# Shaping a nanobody against an Hpt domain-containing protein

The target was an Hpt domain-containing protein: MENSNDDTRGEIIVRLDPLIQDIVIDFLQHRRENASAISDAIETSDFETVGDIGHDIEGTAGAFGFSEMGLIGRSLQQAAHESSLVDIRTLAEELTSYLDRLRIVYE

The starting nanobody, numbered sequentially along its chain, was: QVQLQESGGGLVQAGGSLRLSCAASGSTSGSSLTTWYRQAPGKQREWVATMLGDRILKYASSVEGRFTLSRDNAKNTVYLQMNSLKPEDTAVYYCNLFYGGVSYWGQGTQVTVSS

Modelled complex:
């Protein structure tokens, strides 16, 4: 993908309490399910679902220190409000990229 | 800066109930993780239950069905309702708020369950 933004922008390191590791794993799995749900929603122009996902991500990602994920959530809400399938597709790719770059250090 | 105050601990007989409160002063810019931990004498700290904002995420299996989390947003307070208490539930209970890589701890409240 010669024209894509640099998907290898380096690892994103977040440090979390090992006692909540299962909660973090579940949270991140749901965010991957969100990326899939957004892809499905694009096919049916379901902007309500995209907006709801974005709202949930924006409201919750900061608790874990996933601030850039929270910004993606805000942008998803805006793209859904504007009915921009192109922007939504780009943001879904950014969400997947963030998840792939995220590395949790339990300490 | 967030400060937490636990309350509601005490002495209760087995089978009884207590409600713990974790009142927060200060705020975060989004939902935070609120977790109850407990520590019995001579044991390591044990995770009890966690909520994200007002959404309950998970209970430890040892307390599931007996303990219930809830939140009063107007009072910025999280509650742990503890029913069907057992002597094994005896511990100091700690409230933790985690947001953006930072933990805030309360001082703890003692729960003692007599048989």
């Amino acid at each position: 993908m010669e024209n894509s933004n640099d998907d290898t922008r380096g690892e994103i390191i977040v440090r979390l309490d090992p006692l909540i590791q299962d909660i973090v794993i579940d949270f991140l799995q749901h965010r991957r399910e969100n990326a899939s749900a957004i892809s499905d929603a694009i096919e049916t122009s379901d902007f309500e679902t995209v907006g709801d996902i974005g709202h949930d991500i924006e409201g919750t990602a900061g608790a874990f220190g996933f601030s850039e994920m929270g910004l993606i959530g805000r942008s998803l809400q805006q793209a859904a409000h504007e009915s921009s399938l192109v922007d939504i597709r780009t943001l879904a790719e950014e969400l997947t990229s963030y998840l792939d770059r995220l590395r949790i250090v339990y300490e | 800066q967030v400060q937490l105050q636990e309350s509601g601990g005490g002495l209760v007989q087995a089978g009884g109930s207590l409600r713990l409160s974790c009142a927060a002063s200060g705020s975060t810019s989004g939902s935070s993780l609120t977790t109850w931990y407990r520590q019995a004498p001579g044991k390591q700290r044990e995770w009890v239950a966690t909520m994200l904002g007002d959404r309950i995420l998970k209970y430890a299996s040892s307390v599931e069905g007996r303990f219930t989390l809830s939140r009063d947003n107007a009072k910025n307070t999280v509650y742990l309702q503890m029913n069907s208490l057992k002597p094994e539930d005896t511990a100091v209970y700690y409230c933790n708020l985690f947001y953006g890589g930072v933990s805030y701890w309360g001082q703890g409240t003692q729960v003692t369950v007599s048989s």

Every structure and binding effect described here was computationally predicted, not measured.

## CDR1, CDR2 and CDR3 around target residues 59 to 64

The first trial changed the binder's Leu33 to Asp, in CDR1, and was predicted to diminish binding sharply. Leucine had rested against the target's Phe64, whereas the aspartate variant could not be placed reliably on the target. A carboxylate is costly to remove from water and probably made a poor neighbor for that nonpolar ring. The starting design remained the incumbent, the best design so far.

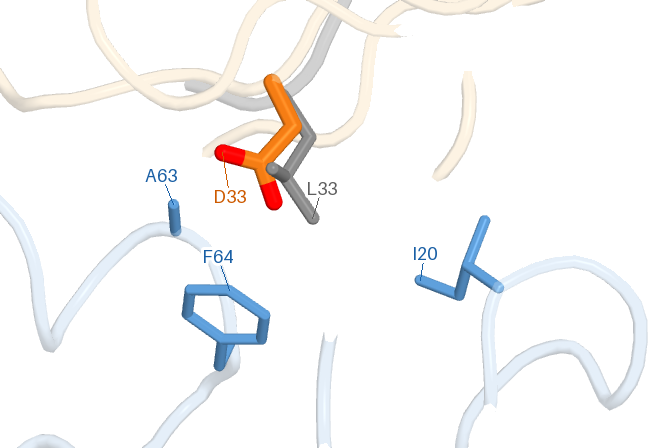
Leu33 to Asp, laid onto the earlier pose, with the old side chain gray, the new one orange, and target Ile20, Ala63 and Phe64 blue. Here and below, any dashes link polar atoms that lie close in one sampled model; only those that persist from model to model count as bonds in the text.

In CDR3, Tyr99 to Gly was predicted to diminish binding. Tyrosine had lain against the target's Gly62 and Ala63, but glycine only grazed Ala63, and the backbone hydrogen bond between binder Ser31 and target Gly59 disappeared. Lost contact or a looser loop may have been responsible.

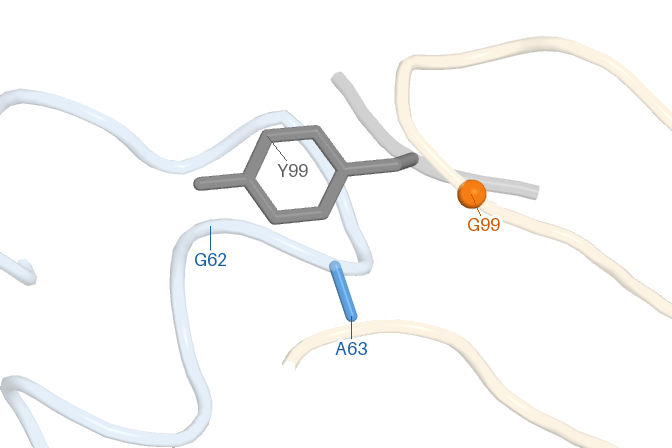
Tyr99 to Gly beside target Gly62 and Ala63.

Leu52 to Arg, in CDR2, greatly diminished predicted binding. Leucine had nestled against the target's Phe27 and Thr60, and with arginine no dependable arrangement of the complex emerged. As at position 33, a charge seemed ill suited to a site beside a phenylalanine.

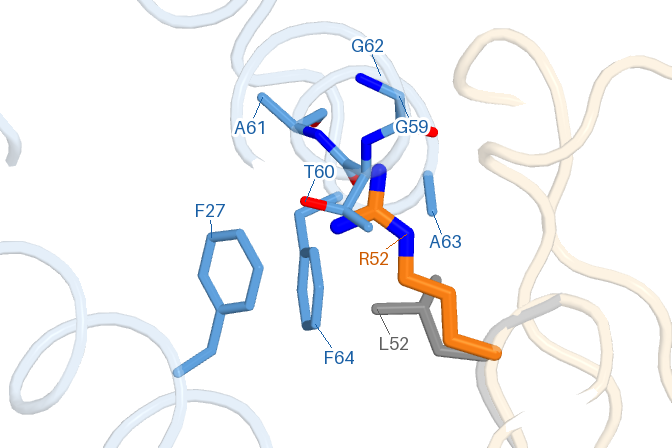
Leu52 to Arg, laid onto the earlier pose, near target Phe27, Thr60 and Phe64.

The next trial, Tyr99 to Trp, was predicted to diminish binding. The larger ring system kept tyrosine's contact with target Ala63 but lost the one with Gly62, suggesting that extra aromatic surface found little to cover here.

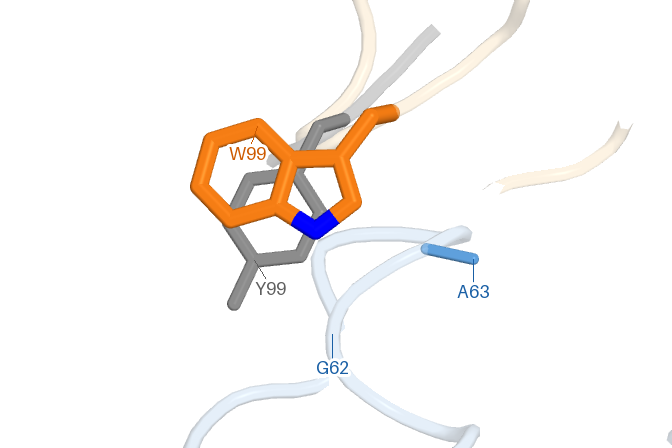
Tyr99 to Trp beside target Gly62 and Ala63.

One position along CDR3, Gly100 to Gln diminished modelled binding. Glutamine preserved glycine's backbone hydrogen bond to target Gly62, and binder Lys58 gained contact with target Ile23. However, the binder's Tyr99 came away from Gly62 and Ala63, and its Ser31 lost the bond to Gly59. Making room for a side chain apparently disturbed the surrounding fit.

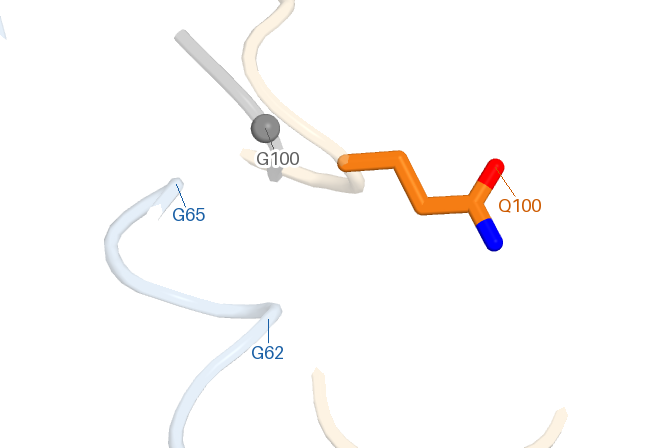
Gly100 to Gln near target Gly62 and Gly65.

With Tyr99 to Arg, binding was predicted to diminish steeply. Tyrosine's contacts with target Gly62 and Ala63 gave way to a complex too uncertain to interpret. Neither of those small residues offers a countercharge, which may have counted against arginine.

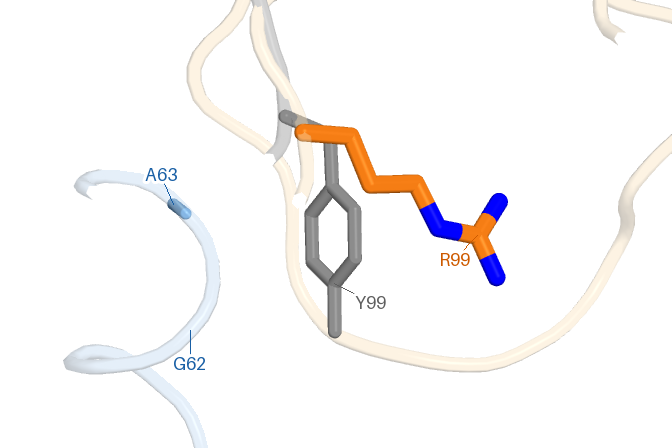
Tyr99 to Arg beside target Gly62 and Ala63.

The substitution Gly100 to Tyr was predicted to diminish binding severely. Tyrosine leaned on target Gly62, but the backbone hydrogen bond to that residue was gone, as were binder Tyr99's contacts with Gly62 and Ala63. The bulky ring plausibly kept the two backbones apart.

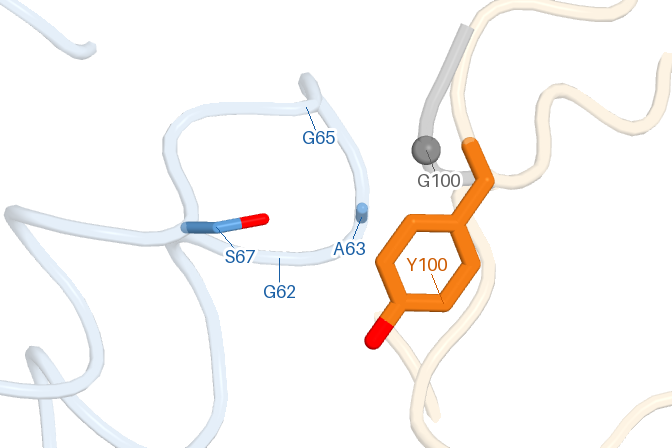
Gly100 to Tyr near target Gly62, Ala63, Gly65 and Ser67.

Changing Tyr99 to Asp diminished predicted binding by a wide margin. Where tyrosine had covered target Gly62 and Ala63, aspartate left the binder without a convincing placement. Both signs of charge had now fared badly, suggesting that charge itself was unwelcome here.

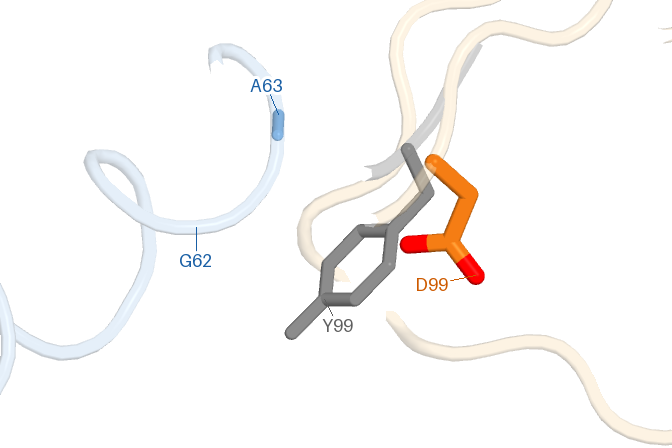
Tyr99 to Asp beside target Gly62 and Ala63.

For Gly100 to Lys, the prediction was greatly diminished binding. Glycine had bonded to the backbone of target Gly62, while the lysine variant yielded no trustworthy structure. Glutamine, tyrosine and lysine differ chemically, so their shared problem was probably that this position needed glycine's small size or backbone freedom.

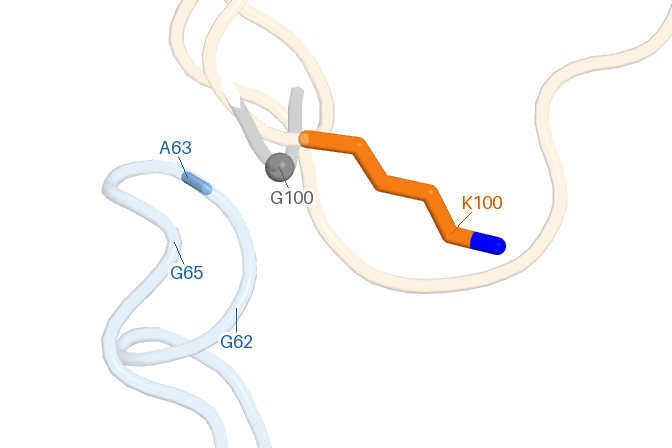
Gly100 to Lys near target Gly62, Ala63 and Gly65.

## CDR1 on either side of Leu33

Thr35 to Tyr was predicted to diminish binding strongly. Threonine had only brushed the target's Ile20, whereas tyrosine reached its Asp17. That contact alone did not explain the result, though the much larger side chain may have altered how the binder sat.

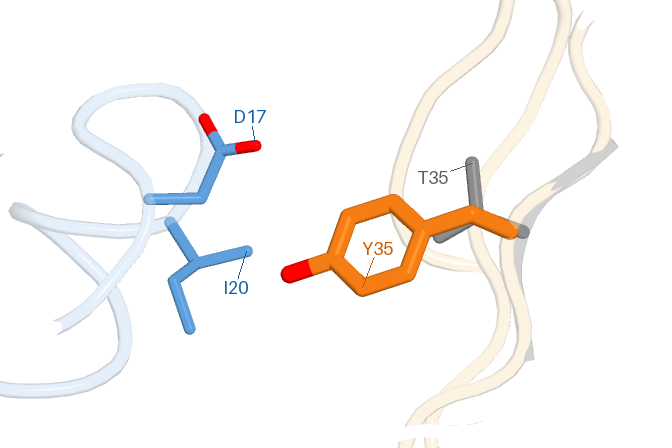
Thr35 to Tyr near target Asp17 and Ile20, with the old binder laid onto the new pose.

Earlier in the same loop, Gly30 to Ser sharply diminished computed binding. Glycine had skimmed target Gly59; serine made no lasting contact, and neighboring Ser31 lost its backbone bond to Gly59. Glycine may have allowed a loop shape that serine could not easily adopt. No substitution had yet been kept.

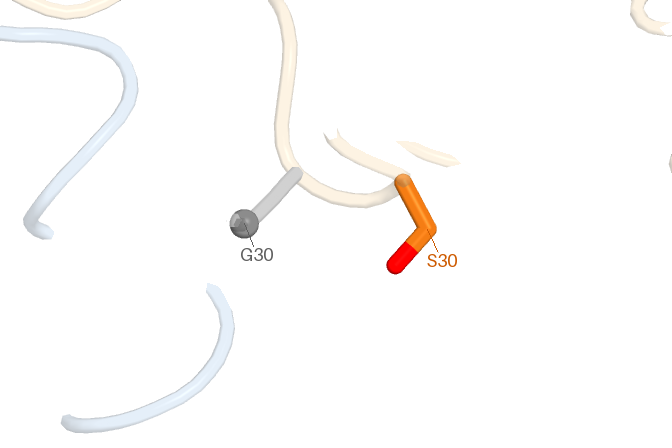
Gly30 to Ser, with the old binder laid onto the new pose and no target residue close enough to draw.

## CDR3 between target Leu16 and Ala63

The next trial combined Phe98 to Leu with Tyr99 to Ser, and the pair was predicted to boost binding. Phenylalanine had contacted target Leu16, while leucine met Leu16, Ala63 and Phe64. Serine only grazed Gly62 and Ala63, where tyrosine had rested. Binder Gly101 gained a backbone hydrogen bond to Ala63, although Ser31 lost its backbone-to-backbone bond with Gly59.

The smaller side chains may have let CDR3 settle closer to the target. Neither substitution was tried alone, so neither could take the credit, and both were carried forward in the new incumbent.

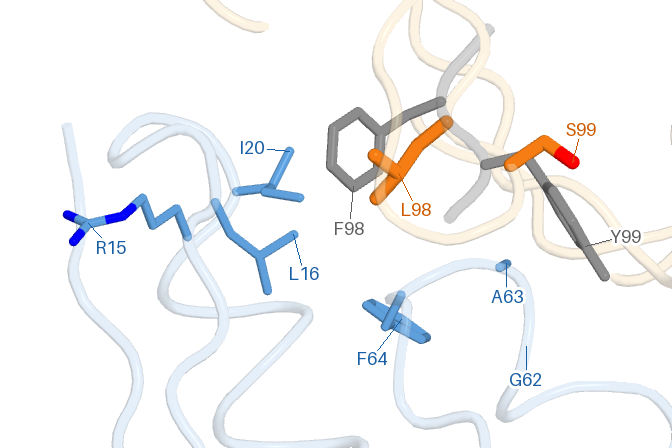
Phe98 to Leu and Tyr99 to Ser near target Leu16, Gly62, Ala63 and Phe64.

Made together on this incumbent, Leu98 to Tyr and Gly100 to His were predicted to diminish binding drastically. Leucine had contacted target Leu16, Ala63 and Phe64, and glycine had bonded to the backbone of Gly62 and Ala63. The variant could not be positioned with any certainty. Crowding was a likely cause, consistent with earlier trials at position 100, but the two effects could not be separated.

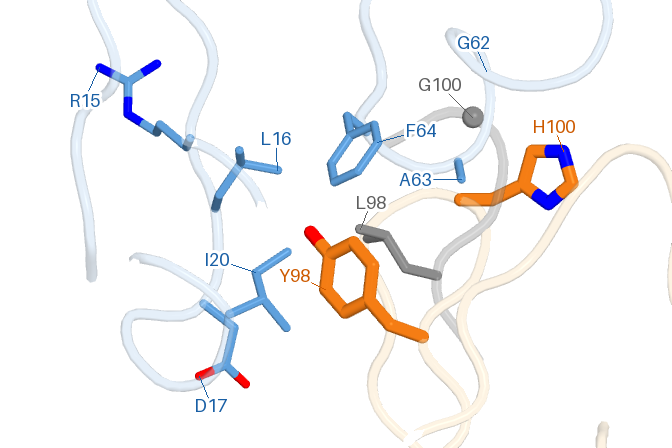
Leu98 to Tyr and Gly100 to His near target Leu16, Gly62, Ala63 and Phe64.

Leu98 to Ala diminished predicted binding. In place of leucine's reach across target Leu16, Ala63 and Phe64, alanine managed only a faint touch on Ala63. The binder also lost Leu52's contact with Phe27 and Gly101's bond to Ala63. A methyl group seemed too small to fill this hydrophobic site.

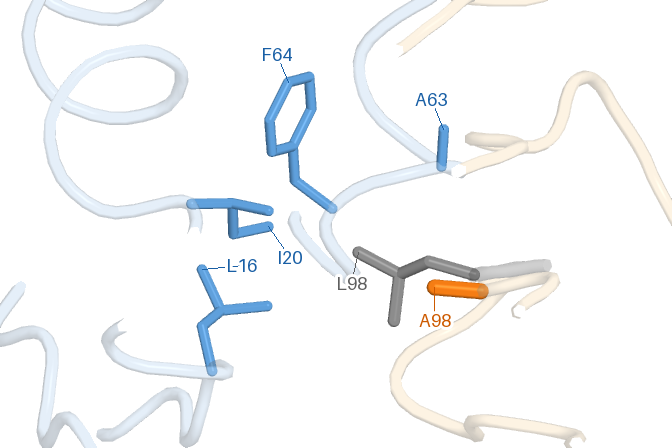
Leu98 to Ala near target Leu16, Ile20, Ala63 and Phe64.

Gly101 to Ser, also in CDR3, was predicted to diminish binding. Both residues made the same backbone hydrogen bond to target Ala63, so the contacts did not explain the difference. The incumbent kept its glycine.

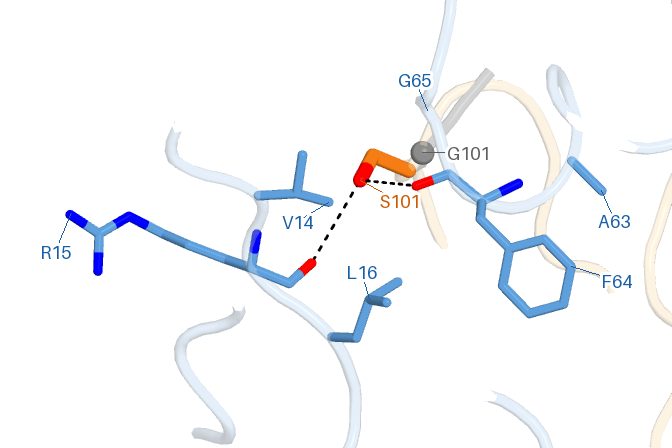
Gly101 to Ser near target Arg15, Leu16, Ala63 and Phe64.

## CDR2 beside target Gly59 and Ile23

Gly53 to Asn was predicted to boost binding. Glycine had made no consistent contact, while asparagine formed a hydrogen bond to the backbone of target Gly59. Binder Ser31 gave up a side-chain bond to Gly59, bonding instead to the backbone of Thr60 and Ala63 and resting against Thr60. The amide apparently took over at Gly59 and freed Ser31 to engage farther along the helix. This variant became the incumbent.

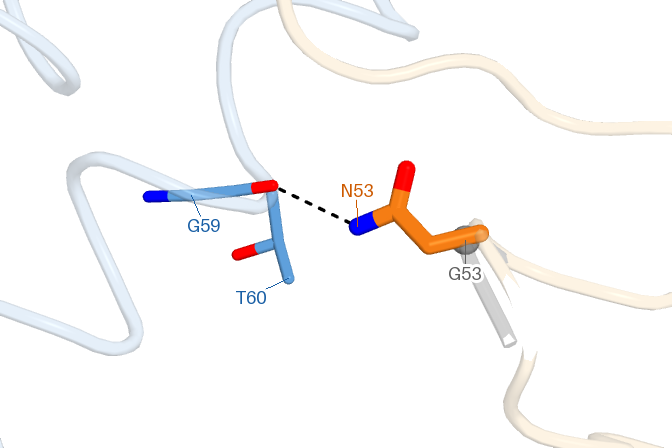
Gly53 to Asn beside target Gly59 and Thr60.

Elsewhere in CDR2, Thr50 to Ser boosted predicted binding. Serine lay against target Ile23 just as threonine had. The backbone bond between binder Gly100 and target Ala63, also seen in an earlier incumbent, reappeared. Removing a methyl group may have eased the fit, although the local contacts showed no clear cause. The substitution was kept.

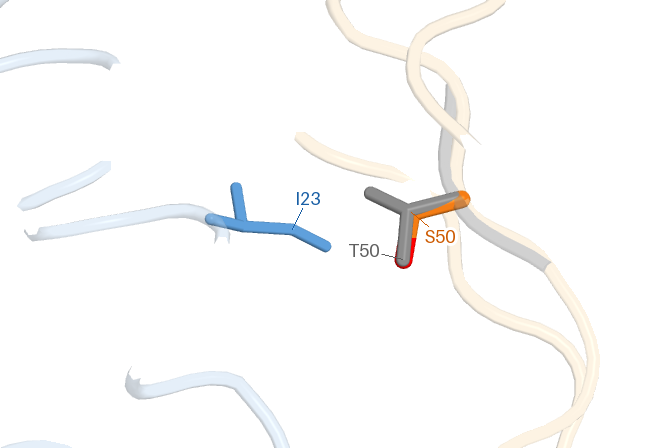
Thr50 to Ser beside target Ile23.

## The whole interface

The best design carried Thr50 to Ser, Gly53 to Asn, Phe98 to Leu and Tyr99 to Ser. Together they were predicted to boost binding greatly over the start, and the interface was modelled with confidence.

Its sequence was: QVQLQESGGGLVQAGGSLRLSCAASGSTSGSSLTTWYRQAPGKQREWVASMLNDRILKYASSVEGRFTLSRDNAKNTVYLQMNSLKPEDTAVYYCNLLSGGVSYWGQGTQVTVSS

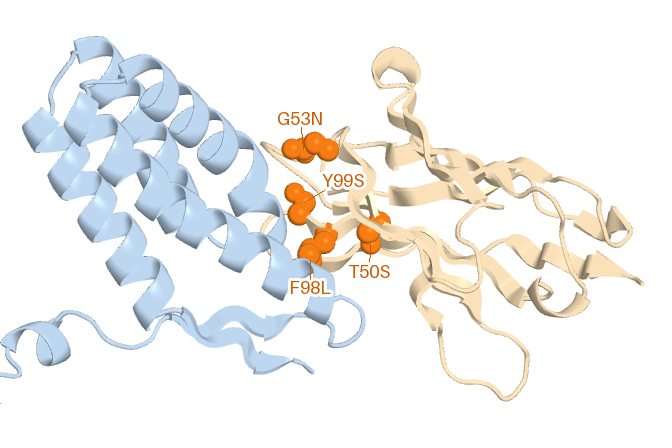
The final complex, with the target pale blue, the binder pale orange and the side chains that differ from the start as orange spheres.

Against this target, the predictions favored a hydrophobic center built from leucines. Binder Leu33, Leu52 and Leu98 all met target Phe64, and reached Ile23, Phe27 and Leu16 respectively. The binder's Trp47, Leu57 and a small Ser50 also gathered around Ile23. Binder Tyr37 contacted target Leu19, while Arg45 and Arg55 formed salt bridges with target Asp17 and Asp56, though these three positions were never varied.

Along the target's Gly59 to Ala63, where small side chains leave the backbone accessible, the predictions favored close approach and hydrogen bonding. That meant compact polar side chains at binder positions 31 and 53, and glycines at 100 and 101. Serine served at 99 when paired with Leu98.

The predictions argued against charge at binder positions 33, 52 and 99, a bulky ring at 35, shrinking Leu98 to alanine, and replacing the glycines at 30, 100 or 101.